Designing a nanobody against a Tox-REase-7 domain

The target was a Tox-REase-7 domain-containing protein from Microlunatus flavus.

Target sequence: MSERAFTYQSHAEGARSSVERGRSEAPALEYTRENGKAGRVRFDGVDEGTMIDRKLSIYSSKKTENQIRRQSRAAEQNGMDVRWEVPTRKEADRATRLFARVGASNMTVIVVPE

Starting nanobody, numbered sequentially along the chain: QVQLQESGGGLVQAGGSLRLSCAASGRTSSIAVAGWFRQAPGKEREFVAAVSLSRGSTYYADSVKGRFTISRDNAKNTVFLQMNSLKPEDTAVYYCAGDKKNIYERDPRYYDYWGKGTQVTVSS

Modelled complex:
Amino acid sequence: MSERAFTYQSHAEGARSSVERGRSEAPALEYTRENGKAGRVRFDGVDEGTMIDRKLSIYSSKKTENQIRRQSRAAEQNGMDVRWEVPTRKEADRATRLFARVGASNMTVIVVPE
Amino acid sequence: QVQLQESGGGLVQAGGSLRLSCAASGRTSSIAVAGWFRQAPGKEREFVAAVSLSRGSTYYADSVKGRFTISRDNAKNTVFLQMNSLKPEDTAVYYCAGDKKNIYERDPRYYDYWGKGTQVTVSS
């Protein structure tokens, strides 16, 4: 992960990771996967009942869709929502299309310039 | 095809509270996110708060977080802004806005619908 991306992520509300501390202290949710096994999803921050993930770029890929599925499932099991924070409206539009494609109704996006 | 109307503005002393309402009419199902903006004289319109109408999740500007609460009553097609611990710098015309997309946007240019505004004046 680039320093630019890590710095952007470290400014999320409630972030525990920073350039100085690394990612190991990031907020996380424990959940039950579809196969019944325990899982854990890390986020960049937390704001009350909302888990926060910051992304400089949104890629329309199966990897991204799988991340959305995991985040959405983990948040729902914990009574929480997910908010993606992206630097431009173009990226926000792309995120909303992916959320709709996956059916992640507990996920929203906000534009937060770098 | 959507009309937004603010109410509840007025004069209040510093430290006081006001509750603003925004009533929506027309094709209200087209609004995904409702927000509040404010504009002080000589300043640009700035973001205050937003709520997702489907999910109820909220987002606040740093300057109001902890003092203001946005909420919605979907049955009445109404959004509220509860303003507590008011300061003279909160003095502004407050505008209700609606976005067709489920995106929290701080740039007013991306909101599709606007009310006419309601004046809030906070005296010291």

All structures and outcomes here are computed predictions, untested by experiment.

Trial 1. Four binder changes came together: Y59->R in CDR2, and D99->G, I103->E and R106->L in CDR3. Y59 had rested on target R83 and I110, D99 had formed a salt bridge with target R89, I103 had nestled among target R89, A92, D93, T96 and V109, and R106 had touched target V112. The variant was predicted to bind far worse than the baseline, the best design so far. No reliable pose emerged. Placing glutamate in a partly nonpolar site beside target D93 was one possible cause.

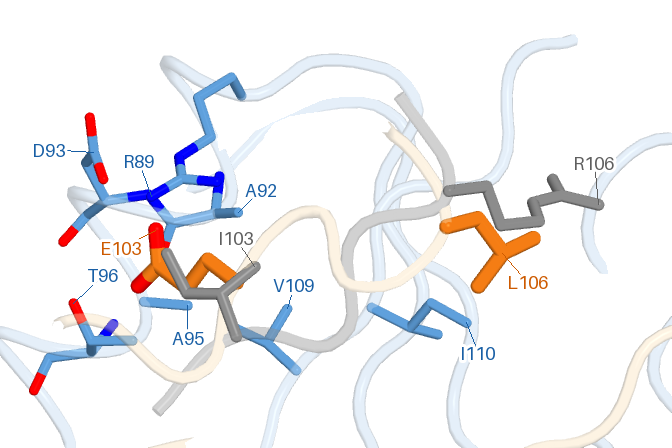
I103->E and R106->L overlaid on the earlier pose near target R89, D93 and I110, with old side chains gray, new ones orange and target residues blue. Here and below, any dashes link polar atoms that lie close in one sampled model; the text goes by what most predictions agree on, which may be fewer bonds.

Trial 2. Y104->F removed a hydroxyl from a CDR3 ring that lay against target R83 and I110, its backbone hydrogen-bonded to target V109 and V111. The change pushed predicted binding upward and entered the baseline. F104 kept the backbone bonds and now lay against target T108 and I110, while binder R55 gained a hydrogen bond to the backbone of target A104. The less polar ring probably suited this strand surface better.

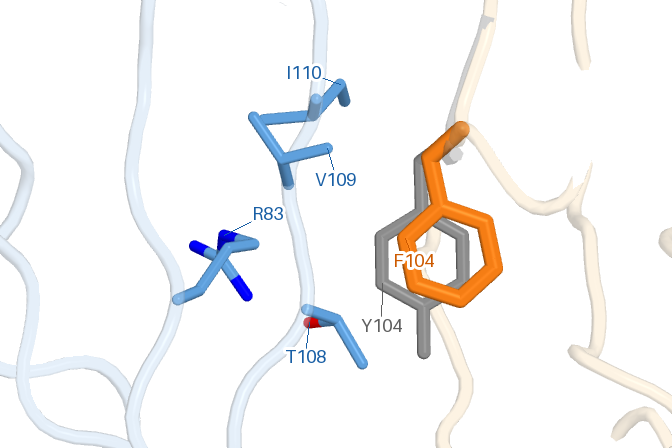
Y104->F beside target R83, T108, V109 and I110.

Trial 3. A32->Y in CDR1 accompanied K101->A, N102->P and E105->D in CDR3. A32 had no steady contact, and N102 only grazed target T96 and V109. K101 had touched target R89 and paired with target D93, while E105 had paired with R89 and touched target V111. The modelled interface was plausibly far less stable. Without a dependable pose, no single change could be blamed.

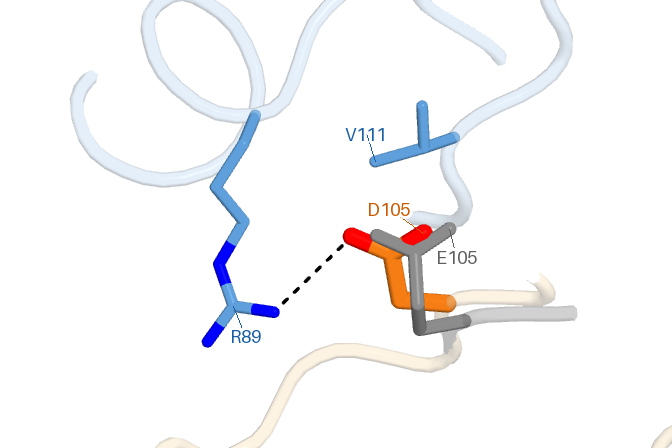
E105->D near target R89 and V111.

Trial 4. R55->N, S57->D and Y59->F altered CDR2, alongside E105->Q. R55 had hydrogen-bonded to the backbone of target A104 and S105, S57 had brushed target T108, and Y59 and E105 had the contacts described above. The variant was expected to bind worse. F59 kept its packing, but N55 bonded only to S105 and Q105 lost the salt bridge. D57 hydrogen-bonded to T108 but sat near target D81, so repulsion may have added to these losses.

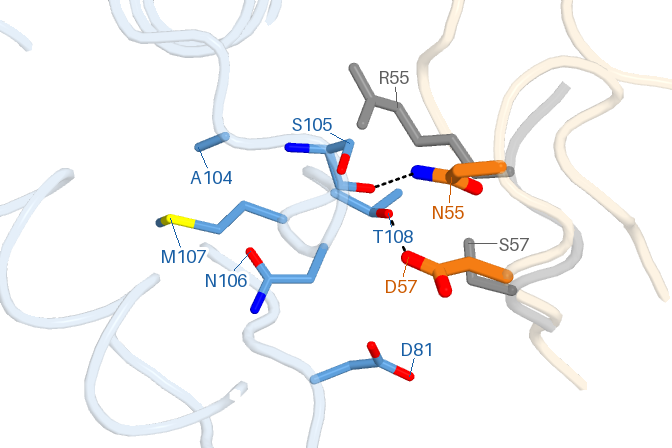
R55->N and S57->D near target D81, A104, S105 and T108.

Trial 5. E105->I replaced the binder glutamate that paired with target R89 and touched V111. Predicted binding fell sharply, and no convincing pose remained. Isoleucine removed the charge and added branching next to the backbone, either of which might have unsettled the loop.

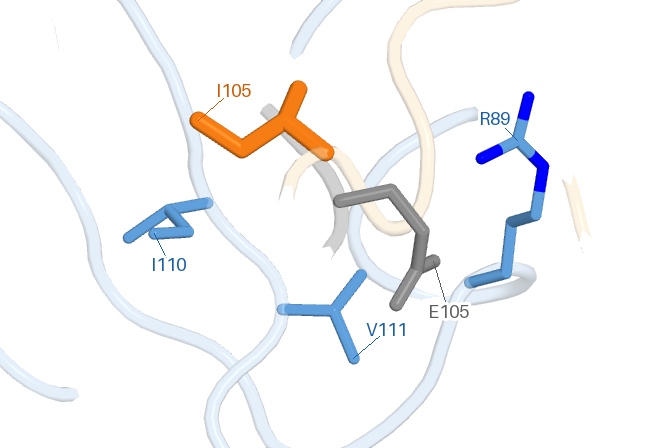
E105->I overlaid on the earlier pose by target R89, I110 and V111.

Trial 6. Y59->Q replaced the binder ring resting on target R83 and I110. The interface was predicted to be far less stable, with no reliable pose. A flexible, polar glutamine probably could not replace the broad face that tyrosine offered these side chains.

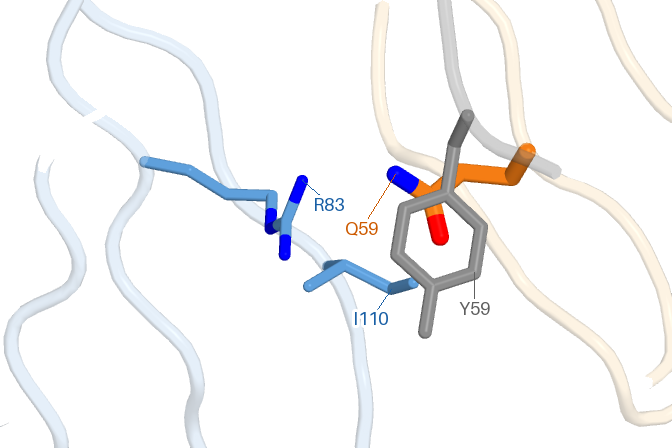
Y59->Q beside target R83 and I110.

Trial 7. D99->W exchanged a binder salt bridge to target R89 for a large ring. The variant was predicted to bind worse. W99 lay against R89, but binder I103 lost contact with that arginine and F104 lost its backbone bond to target V111. Binder R55 traded its bond to target A104 for salt bridges with target E76 and D81, and binder R106 bonded to the V111 backbone. These gains apparently did not offset the disturbance to CDR3.

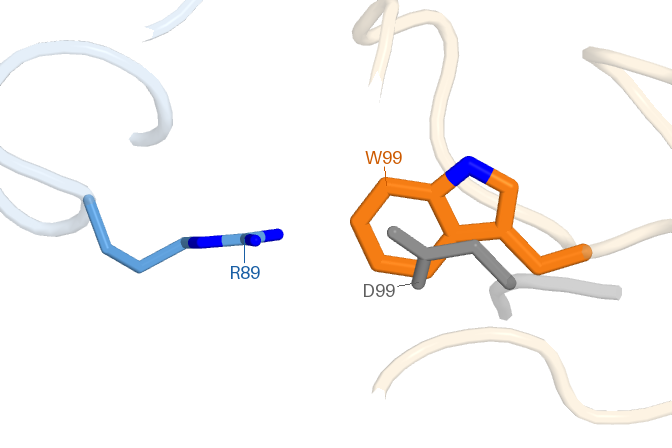
D99->W beside target R89.

Trial 8. Y59->R and F104->S replaced both binder rings that lay on target I110. Together they pushed predicted binding far downward, leaving no trustworthy pose. Serine offered little packing surface, and arginine may have been repelled by target R83, though the effects were not separated.

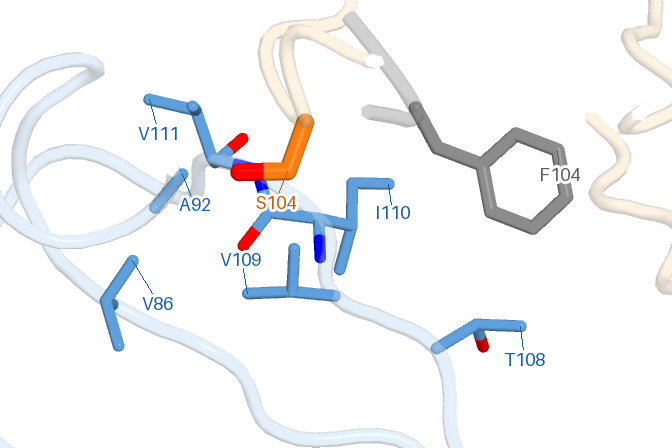
F104->S overlaid on the earlier pose near target T108, V109, I110 and V111.

Trial 9. Y59->H and D99->R changed the binder's ring on target R83 and I110 and its acid opposite target R89. The modelled interface was plausibly far less stable, and no pose was dependable. Histidine offered a smaller, more polar ring, while R99 would likely have faced a like charge.

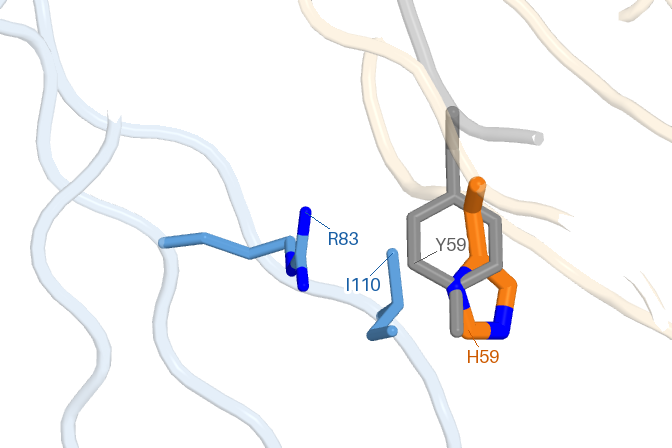
Y59->H beside target R83 and I110.

Trial 10. E105->D shortened a binder acid paired with target R89, and Y110->E replaced a CDR3 ring resting on that same arginine. The variant was predicted to bind better and became the baseline. D105 retained its contacts, and E110 kept the packing while adding a salt bridge to R89, although binder R55 lost its bond to target A104. Extra negative charge around the arginine plausibly helped, but neither change was tested alone.

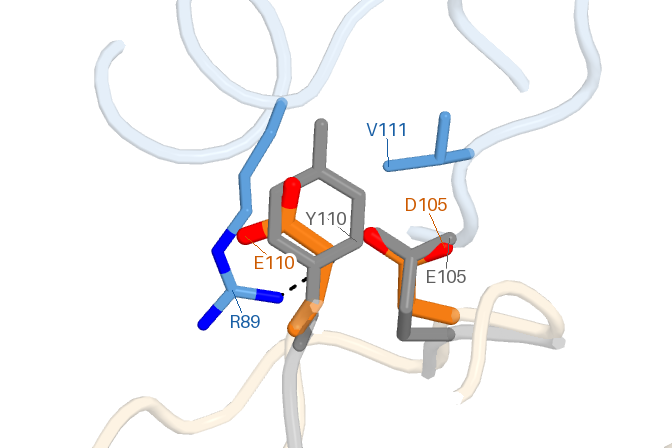
E105->D and Y110->E near target R89 and V111.

Trial 11. The binder received Y59->I, D99->L, N102->S and D105->Y. Y59 had covered target R83 and I110, D99 and D105 had paired with target R89, and N102 had grazed target T96 and V109. Computed binding dropped steeply, with no credible pose. Losing a ring and two acids together may have removed too much support.

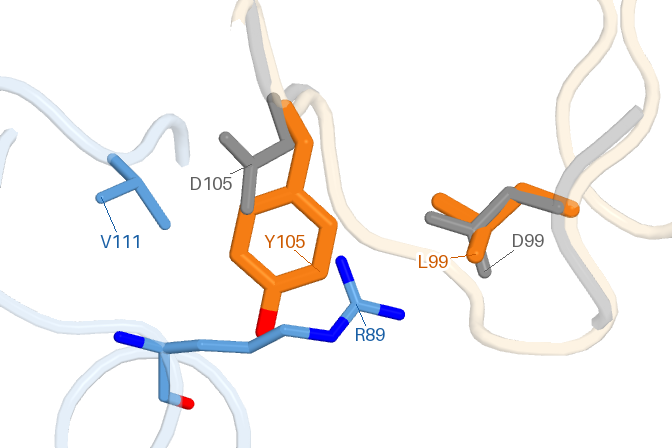
D105->Y and D99->L overlaid on the earlier pose near target R89 and V111.

Trial 12. S52->L enlarged a CDR2 residue with no steady target contact. The interface was predicted to be about as stable as before, and the baseline stayed. L52 just reached target T108, probably too lightly to matter.

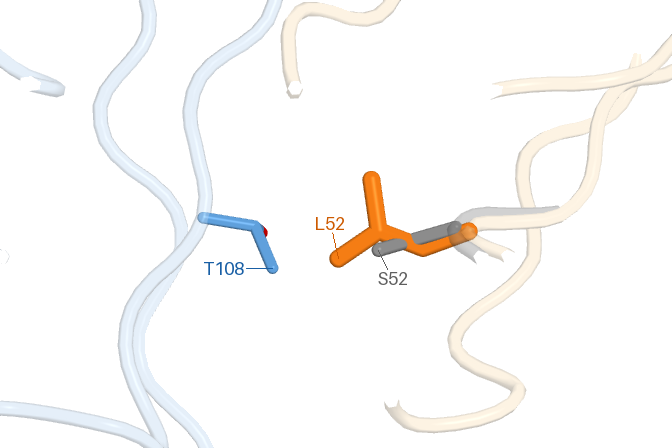
S52->L near target T108.

Trial 13. V33->T in CDR1 joined S52->R, D107->N and E110->Y. Of the old binder residues, only E110 had a steady contact, with target R89. The variant was expected to bind far worse. R52 hydrogen-bonded to target T108 and the backbone of target S105 and M107, while T33 and N107 made no lasting contact. Y110 touched R89 without a salt bridge, so lost charge may have outweighed the new bonds.

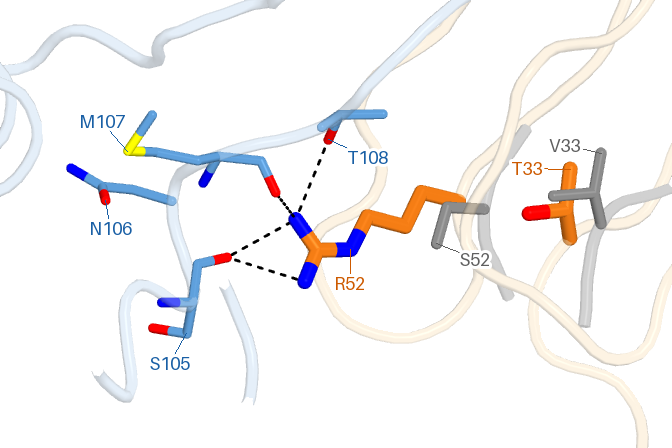
S52->R and V33->T, with target S105, N106, M107 and T108.

Trial 14. D99->L, now alone, replaced a binder acid paired with target R89. It pushed predicted binding far downward. L99 scarcely reached R89, and binder K101 now sat close to that arginine. The aspartate had perhaps been offsetting two neighbouring positive charges.

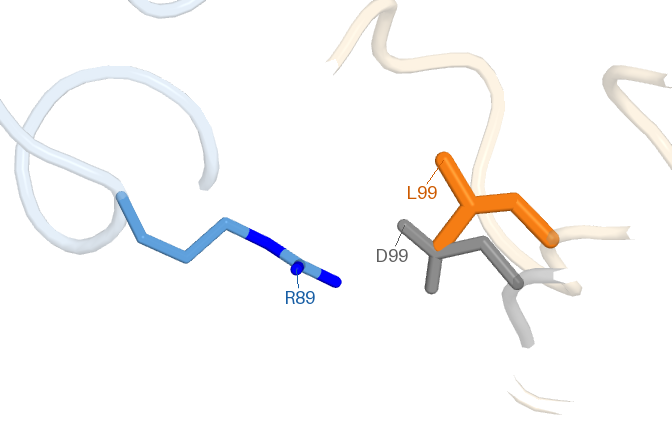
D99->L beside target R89.

Trial 15. S52->L, D99->L, K101->A and N102->P came together. In the binder, S52 had no steady contact, D99 had paired with target R89, K101 had paired with target D93, and N102 had grazed target T96 and V109. The modelled interface was plausibly more stable, and all four changes entered the baseline. P102 rested on T96, L99 and A101 touched the target only faintly, and L52 made no steady contact. Binder D105 lost its salt bridge to R89, and binder E110 its packing there. Removing K101 may have relieved the repulsion suggested by trial 14, and proline may have stiffened the loop, but neither effect was isolated. K101->A and N102->P had also appeared in trial 3, so their value seemed to depend on the accompanying residues.

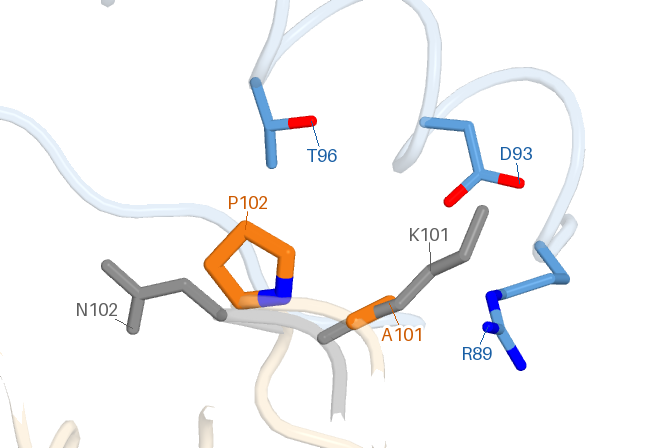
K101->A and N102->P near target R89, D93 and T96.

Trial 16. R106->L replaced a binder arginine that by now lay against target I110. The variant was predicted to bind about equally, and the change was not kept. L106 preserved the contact, suggesting that it relied on the side chain's carbons more than its charge.

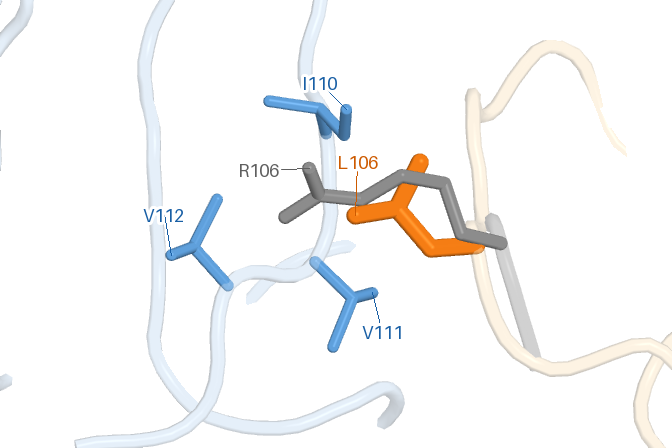
R106->L near target I110, V111 and V112.

Trial 17. V33->T added polarity to a binder residue with no steady target contact. The change pushed predicted binding upward and was kept. T33 still made no steady contact, and binder I103 stopped touching target D93. The contacts did not explain the gain.

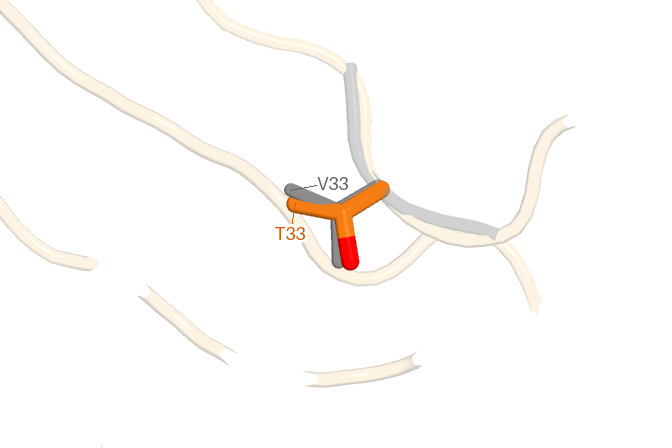
V33->T, with no target residue close enough to be drawn.

This last baseline was the best design, with a confidently modelled interface and far better predicted binding than the start. It carried V33->T, S52->L, D99->L, K101->A, N102->P, Y104->F, E105->D and Y110->E.

Final sequence: QVQLQESGGGLVQAGGSLRLSCAASGRTSSIATAGWFRQAPGKEREFVAAVLLSRGSTYYADSVKGRFTISRDNAKNTVFLQMNSLKPEDTAVYYCAGLKAPIFDRDPREYDYWGKGTQVTVSS

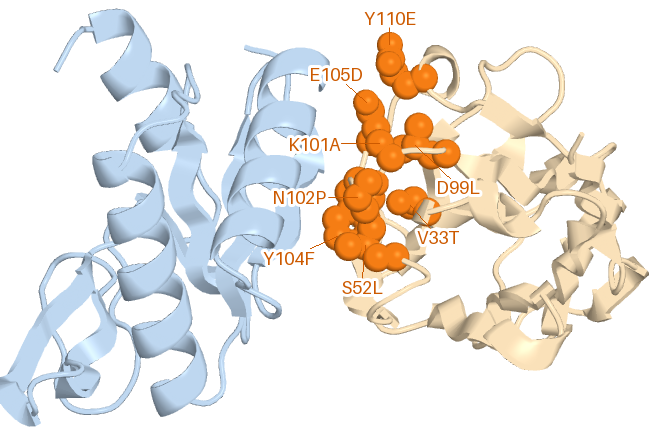
The final complex, with the target pale blue, the binder pale orange and side chains that differ from the start as orange spheres.

The predictions favored a binder that covered the target strand from T108 to V111 and the neighbouring helix. On the strand, they favored phenylalanine at binder position 104, with backbone bonds to target V109 and V111, and tyrosine at 59 over target R83 and I110. On the helix side, nonpolar binder I103 met target R89, A92 and V109, and P102 met target T96. Around this core, binder L52 lay on target T108, R55 bonded to the backbone of target S105, and framework K65 paired with target D47. Binder position 106 accepted arginine or leucine against I110.

The predictions also favored a small acid at binder position 105, with glutamate at 110, although the final interface needed no salt bridge to target R89. They argued against glutamine at 59, isoleucine at 105, tryptophan at 99, and removing the acid at 99 while lysine remained at 101.